Side-chain choices in an antibody against an SRPBCC family protein

The target, an SRPBCC family protein from Mycobacteriales: MCAMSLGYVPVTVESTCRTSAATAMEVIAPIDLPTIFTGMGPLPAVREVRDQSGPWDTAGNTRTVVLSDGSTAREELTGYTRARHFSYELTEFTGTMRRLVAKVDGEWTFTPAGRNSLVRWTYSFFPHPGRTRLVRYIVAPLWRRYATATLARAIREAEQATV

The starting antibody Fv: VH: QVQLVQSGAEVKKPGSSVKVSCKASGGTVTFSSTHWVRQAPGQGLEWMGGITLSDGETDYNQRFKGRVTITADESTSTAYMELSSLRSEDTAVYYCARRASEEGEDEDVTYWGQGTLVTVSS VL: DIVMTQTPLSLSVTPGQPASISCRSSQSVTTTGGRSYLHWYLQKPGQSPQLLIYFASRRASGVPDRFSGSGSGTDFTLKISRVEAEDVGVYYCMQHLRGPRTFGQGTKLEIK

Structure prediction before any mutation:
């Protein structure tokens, strides 16, 4: 089976964080999304989060992500293992994303790397029928640039978390 | 066992500058950031600023911006804080605090230096 | 700047009895994700500060379980279930959600 599996388009970014995996995740999982999603070109910033049902450390909690273009998505935290991993699902997109994808699955992993940690973020688009090539060849490359910058901001927050 | 050792006490005249050092020794760690906190005699703690070691980016408390310069030399595991245009109200103990991770450890540890008394008097 | 207000400013406790220290911030120091950027430090007499509790409720390495932290938003509490002689010193809360990082005024704990 080729790397471009039928039915979804994964984008993975990763970078080294000069903290333990535990500290990186403690900061990144519950981070204020507007501080790291600041917009890039046609890709909107996160403006705010609404209706969060509980702490972002317990699978099953949900919230509404509101973007700077006025569109929204529902986010559900689908997995959480301290110092290792969290995952989420975005559904109920409005605006442009509604026409492009049925959902997005996100995954963050935190792996010890000597004295550092490796932070990896995979954002997987699930395009509607007929939209896969647009998502794979146009949206995903733009997203990769935005995700790279967003990851750098998240890591900076973790590295500044002197307590 | 990691220790942060700061430079010795200093007596300074108003209008001069002081540069306090904070050297890490006694172990192998990776520092993510270094912050400087001061404490005037009989008073509480006041954050002055910090440096993120991966990119050298600094963040200063605005009440000190323009007078404080924070730097680091990773080759010597030493951080520095320089305070210029000293005033009598700058008389305080100056602490460095550094957060680090060690190989094989699950959590970061915050280390504090022993403090450096800077006395500003005419 | 976010003002951190501690109460009480001074506290005398009989050994073995509980103690409670309050910290109130002028603005929320909790992210929408539920992380409170509120930390507690102890400065024992003649010593540098040391971290006790980070992110409101997590004990730092080596801190006894008689110390606990709680709270969110603007109101936070440090509790000591049974005060011991080694707990004497000044307790500070600190926030770093919004720059500049700010400390409370301190709470001096003494043994009766």
């Amino acid at each position: 089976m080729c790397a471009m599996s039928l039915g979804y388009v994964p984008v993975t970014v990763e970078s080294t964080c000069r903290t333990s995996a535990a500290t990186a995740m403690e900061v990144i999982a519950p981070i204020d999304l507007p501080t790291i999603f600041t917009g890039m070109g046609p890709l909107p910033a996160v403006r705010e989060v609404r209706d969060q049902s509980g702490p972002w450390d317990t699978a099953g909690n949900t919230r509404t992500v509101v973007l700077s273009d006025g569109s929204t998505a529902r986010e559900e935290l689908t997995g959480y293992t301290r110092a290792r991993h969290f995952s989420y699902e975005l559904t109920e997109f409005t605006g442009t994303m509604r026409r492009l994808v049925a959902k997005v699955d996100g995954e963050w992993t935190f792996t010890p790397a000597g004295r550092n940690s490796l932070v990896r973020w995979t954002y997987s688009f699930f395009p509607h029928p007929g939209r896969t090539r647009l998502v794979r060849y146009i949206v995903a490359p733009l997203w990769r640039r935005y995700a790279t910058a967003t990851l750098a901001r998240a890591i900076r927050e973790a590295e500044q978390a002197t307590v | 066992q990691v220790q942060l050792v700061q430079s010795g006490a200093e007596v300074k005249k108003p209008g001069s500058s002081v540069k306090v050092s904070c050297k890490a020794s006694g172990g192998t760690v990776t520092f993510s950031s270094t912050h400087w906190v001061r404490q005037a005699p009989g008073q509480g703690l006041e954050w002055m600023g910090g440096i993120t070691l991966s990119d050298g980016e600094t963040d200063y408390n605005q009440r000190f911006k323009g007078r404080v310069t924070i730097t680091a030399d990773e080759s010597t595991s030493t951080a520095y804080m320089e305070l210029s245009s000293l005033r009598s109200e700058d008389t305080a103990v100056y602490y460095c605090a550094r957060r680090a991770s060690e190989e094989g450890e699950d959590e970061d540890v915050t280390y504090w230096g022993q403090g450096t008394l800077v006395t500003v008097s005419s | 700047d976010i003002v951190m207000t501690q109460t009480p400013l001074s506290l005398s406790v009989t050994p073995g009895q509980p103690a409670s220290i309050s910290c109130r911030s002028s603005q929320s120091v909790t992210t929408t994700g539920g992380r409170s950027y509120l930390h507690w430090y102890l400065q024992k007499p003649g010593q540098s500060p040391q971290l006790l509790i980070y992110f409101a409720s997590r004990r730092a390495s080596g801190v006894p379980d008689r110390f606990s932290g709680s709270g969110s938003g603007t109101d936070f509490t440090l509790k000591i279930s049974r005060v011991e002689a080694e707990d004497v010193g000044v307790y500070y809360c600190m926030q770093h959600l919004r720059g500049p990082r700010t400390f409370g005024q301190g709470t001096k704990l003494e043994i009766k």

The site spans the target's R18 to D32, its end from R156 to V163, and nearby residues such as W56, R82 and R115. Antibody residues are marked VH or VL and numbered sequentially along each chain; unmarked residues belong to the target. All structures and binding effects here are computed, not measured, and may be mistaken. Each variant is compared with the incumbent, the best design so far.

We begin with R to Y at position 58 of VL, in CDR-L2. The arginine forms a salt bridge with E26 but lies near the like-charged R82. The predicted effect is neutral, so the starting design stays. Tyrosine only grazes both residues, and losing an attraction may be offset by losing a repulsion.

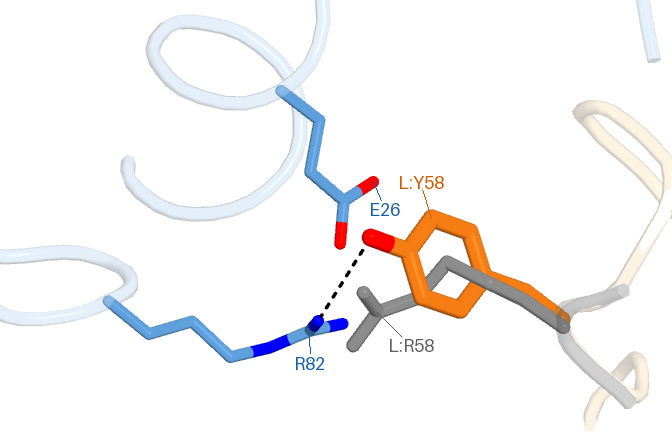
R to Y at VL position 58 beside E26 and R82, with the old side chain gray, the new one orange and target residues blue. Only one of the repeated predictions is pictured each time, with dashes for its possible hydrogen bonds; some don't hold up in repeat predictions, and the text doesn't count them.

In CDR-L1, consider T to N at position 31 of VL. The threonine hydrogen-bonds to the backbone of P30 and rests against D32. This replacement is expected to help, and the variant becomes the incumbent. Asparagine makes the same contacts, so they do not explain the gain.

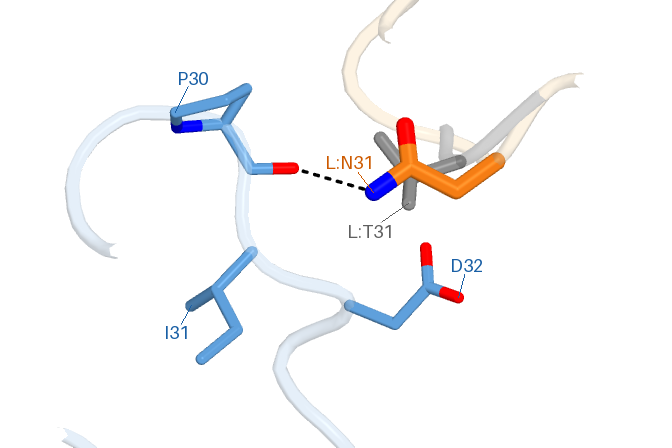
T to N at VL position 31, with target P30, I31 and D32.

Next is S to R at position 32 of VH, in CDR-H1. The serine lies against R18 and E159 and hydrogen-bonds to the E159 backbone. Arginine is expected to hurt badly and is dropped. It bonds to N116 and the backbones of R18 and R115, but leaves E159. Its neighbors suffer too: VH T30 and VH F31 lose contacts with R18, and VH S33 loses its bond to E159. The long side chain probably displaces a closely fitted loop.

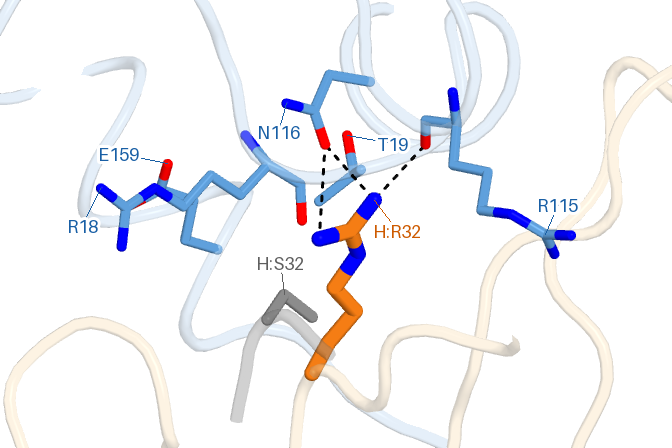
S to R at VH position 32, with target R18, R115, N116 and E159.

In CDR-H2, S to W at position 54 of VH replaces a serine that hydrogen-bonds to E159. The change is expected to hurt, so the incumbent stands. Tryptophan still bonds to E159 and leans on R18, yet VH F31 loses its backbone bond to R18 and VH S32 loses hold of E159. Bulk seems to disturb the same loop from a neighboring position.

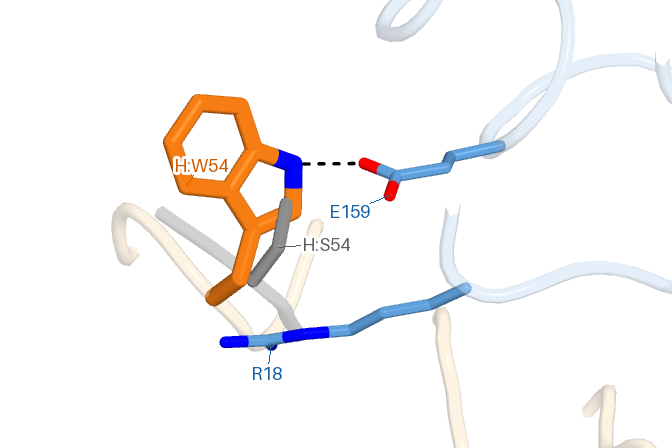
S to W at VH position 54, with target R18 and E159.

In CDR-H3, E to D at position 103 of VH shortens a side chain that touches G114. Little change is expected, and glutamate stays. Aspartate keeps both the charge and the contact, which suggests that the extra reach is unimportant.

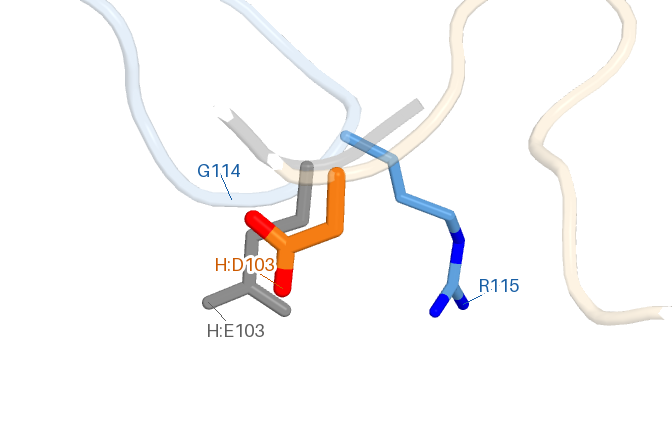
E to D at VH position 103, with target G114 and R115.

The same shortening, E to D at position 107 of VH, alters a glutamate salt-bridged to R82. Predicted binding is about the same, and the variant is set aside. Aspartate gives up the bridge and merely brushes T23, so that ion pair apparently contributes little.

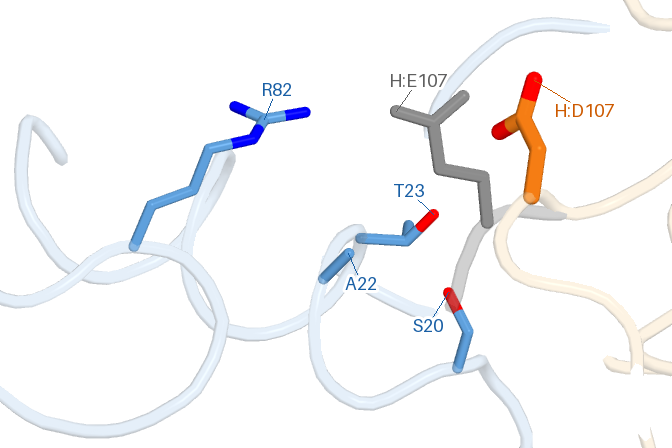
E to D at VH position 107, with target S20, A22, T23 and R82.

Between those positions, E to Q at position 105 of VH removes the charge from a residue in faint contact with S20. This is expected neither to help nor to hurt, and is not kept. Glutamine has no lasting target contact, although VH R99 gains a bond to the T162 backbone. Position 105 is probably peripheral.

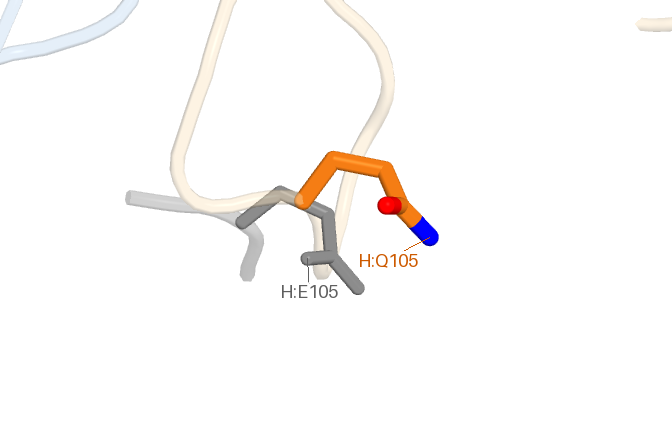
E to Q at VH position 105, with no target residue near enough to draw.

At the base of CDR-H3, take R to I at position 99 of VH. The arginine sits against T162. The prediction hardly moves, and arginine remains. Isoleucine also meets T162, suggesting that this contact needs no positive charge.

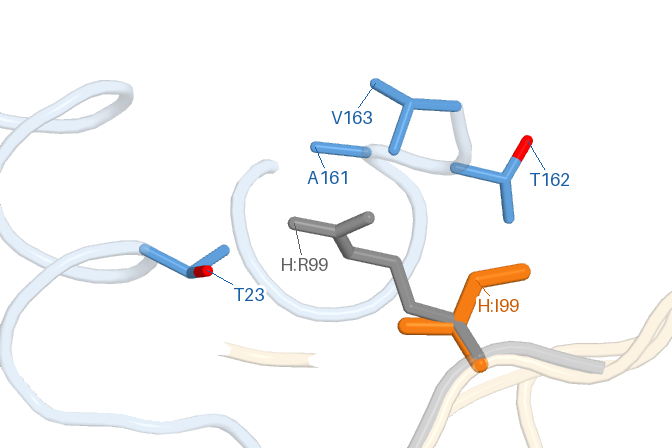
R to I at VH position 99, with target T23 and A161 to V163.

In CDR-L3 comes H to A at position 96 of VL. The histidine only skims A161, T162 and V163. Alanine is expected to help, and it joins VL N31 in the incumbent. It retains a light touch on A161, while VL H39 now settles against T162. Removing the ring may give the end of the target room to sit better.

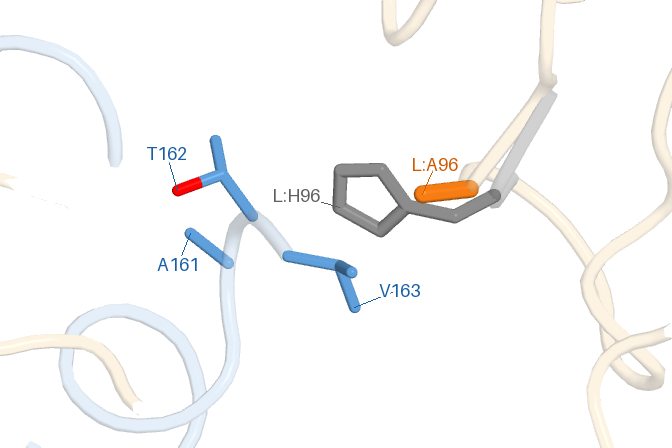
H to A at VL position 96, with target A161, T162 and V163.

Back in CDR-L1, N to F at position 31 of VL replaces the asparagine that bonds to the P30 backbone and touches D32. This is expected to hurt greatly, and asparagine stays. Phenylalanine touches D32 but cannot make the hydrogen bond, and VL T32 loses its bonds to D32. VH R99 also parts from T162. New bonds from VL G33 to Q52 and VL Y54 to E26 apparently cannot make up for these losses.

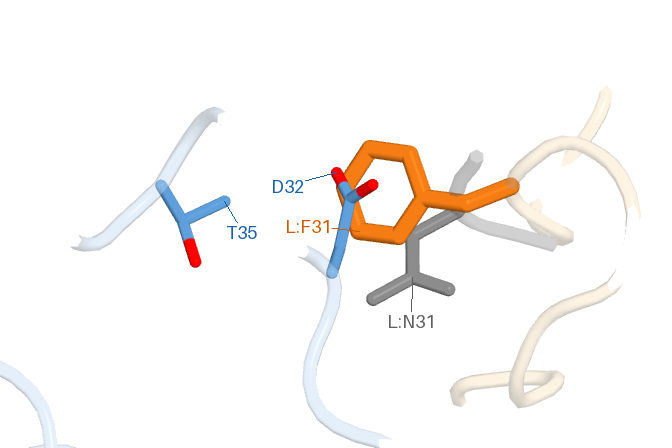
N to F at VL position 31, with target D32 and T35 and the old binder superimposed on the new pose.

Now take R to S at position 99 of VH. In the current incumbent, the arginine both touches and hydrogen-bonds to T162. The expected effect is negligible, so the incumbent holds. Serine still bonds to T162, though VL H39 and VL F55 lose touch with it, and VH S101 trades its R115 bond for contact with S20. As with isoleucine, the position appears tolerant.

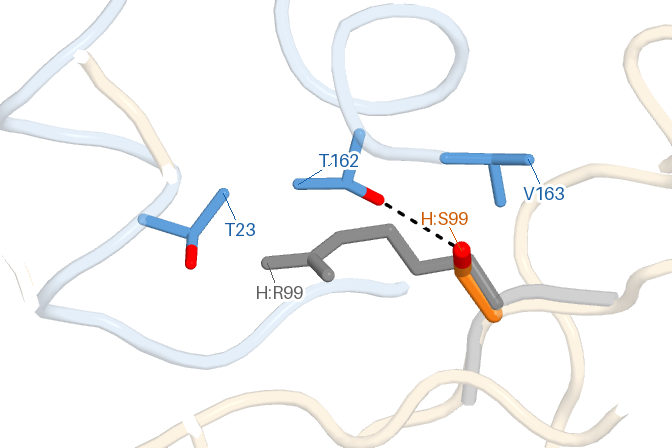
R to S at VH position 99, with target T23, T162 and V163.

In CDR-H1, T to D at position 28 of VH places an acid where threonine scarcely reaches R115. No real change in binding is expected, and threonine is retained. Aspartate does form a salt bridge with R115, and VH R99 gains a bond to T23. The cost of taking charged groups out of water may cancel the benefit.

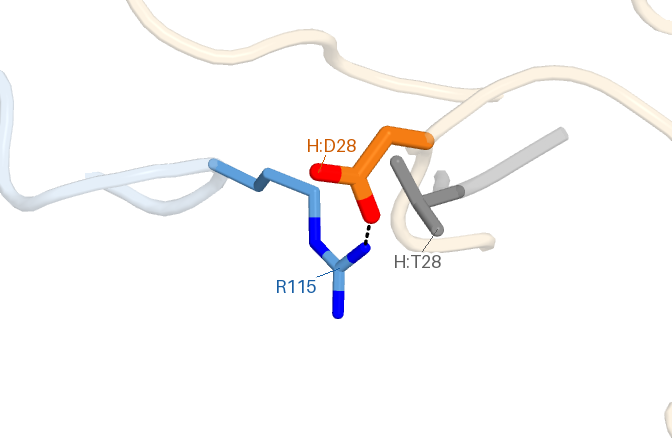
T to D at VH position 28, with target R115.

In CDR-H2, D to S at position 55 of VH removes an acid that is salt-bridged to R156. The variant is predicted to be about level with the incumbent and does not replace it. Serine makes only slight contact with R156, so this bridge seems dispensable.

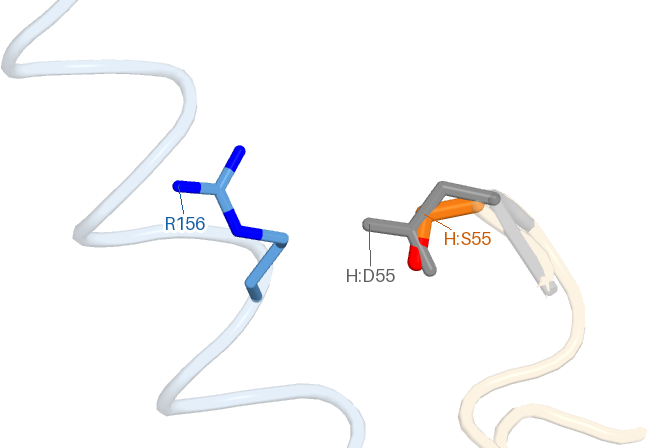
D to S at VH position 55, with target R156.

Another variant carries N to K at position 31 of VL, again replacing the asparagine that lies against D32 and bonds to P30. Lysine is expected to hurt severely and is discarded. It keeps the D32 contact and gains a salt bridge to E157, while VH T28 meets R115 and VL H39 bonds to A161. However, the P30 bond disappears, as does the backbone bond from VL T32 to D32. Phenylalanine shares these losses, which points to this local network as the likely cause.

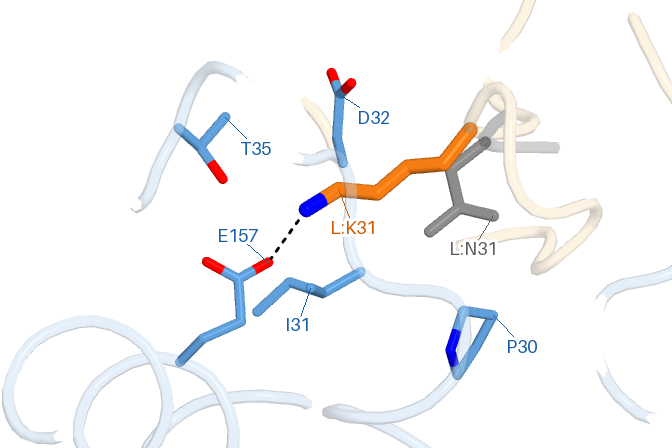
N to K at VL position 31, with target P30, D32 and E157.

In CDR-H3, consider S to L at position 101 of VH. The serine contacts T19 and hydrogen-bonds to the R115 backbone. The replacement is expected to help and is carried forward. Leucine fits against S20 and R115. Elsewhere VH T28 meets R115, VH D108 closes on S20 and VH E57 bridges to R156, while VH D106 loses its backbone bond to S20. Better packing plausibly outweighs the lost hydrogen bonds.

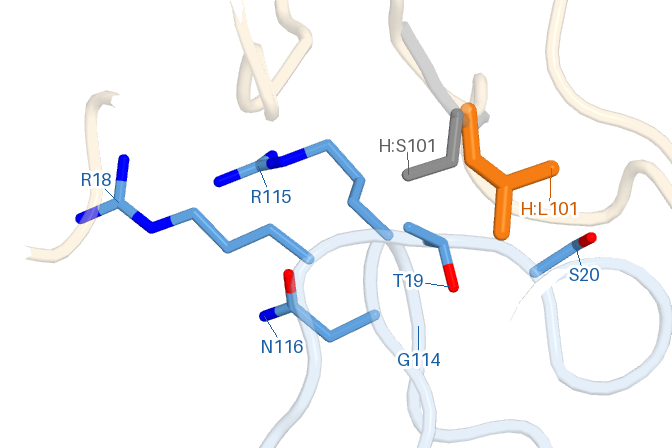
S to L at VH position 101, with target T19, S20 and R115.

The best design overall combines T to N at position 31 of VL, H to A at position 96 of VL and S to L at position 101 of VH. Together they are expected to help greatly relative to the start, and the interface is modelled with confidence.

Its sequence: VH: QVQLVQSGAEVKKPGSSVKVSCKASGGTVTFSSTHWVRQAPGQGLEWMGGITLSDGETDYNQRFKGRVTITADESTSTAYMELSSLRSEDTAVYYCARRALEEGEDEDVTYWGQGTLVTVSS VL: DIVMTQTPLSLSVTPGQPASISCRSSQSVTNTGGRSYLHWYLQKPGQSPQLLIYFASRRASGVPDRFSGSGSGTDFTLKISRVEAEDVGVYYCMQALRGPRTFGQGTKLEIK

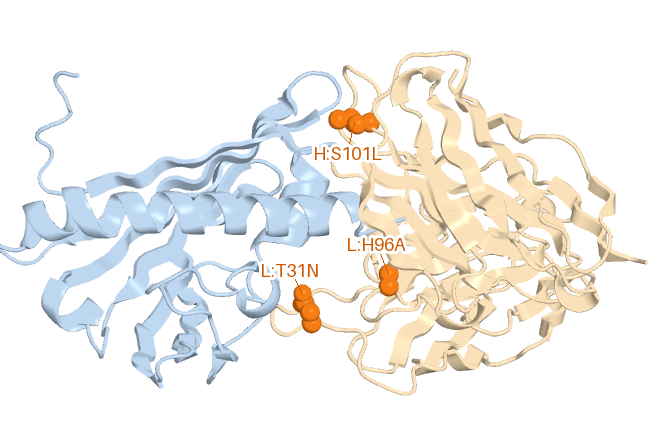
The whole final complex, with the target pale blue, the binder pale orange and side chains that differ from the start as orange spheres.

Against this target, the predictions favor a compact polar residue at VL 31 that can bond to the P30 backbone, with asparagine ahead of threonine. They favor a small residue such as alanine at VL 96, facing A161 to V163, and the nonpolar leucine at VH 101, against S20 and R115. Around R18 and E159, they favor keeping the small serines at VH 32 and VH 54. The modelled interface also includes bonds from VH D108 to S20 and T23, VH E74 to R18 and VL G33 to W56, though no variant tests these.

The replacements to avoid are long or bulky ones at VL 31, VH 32 and VH 54, which appear to break their neighbors' hydrogen bonds. VH 99 accepts quite different side chains, and adding or removing a salt bridge at VH 28, VH 55, VH 107 or VL 58 makes little predicted difference. On the whole, the predictions favor a side chain that fits its space over one that merely offers a complementary charge.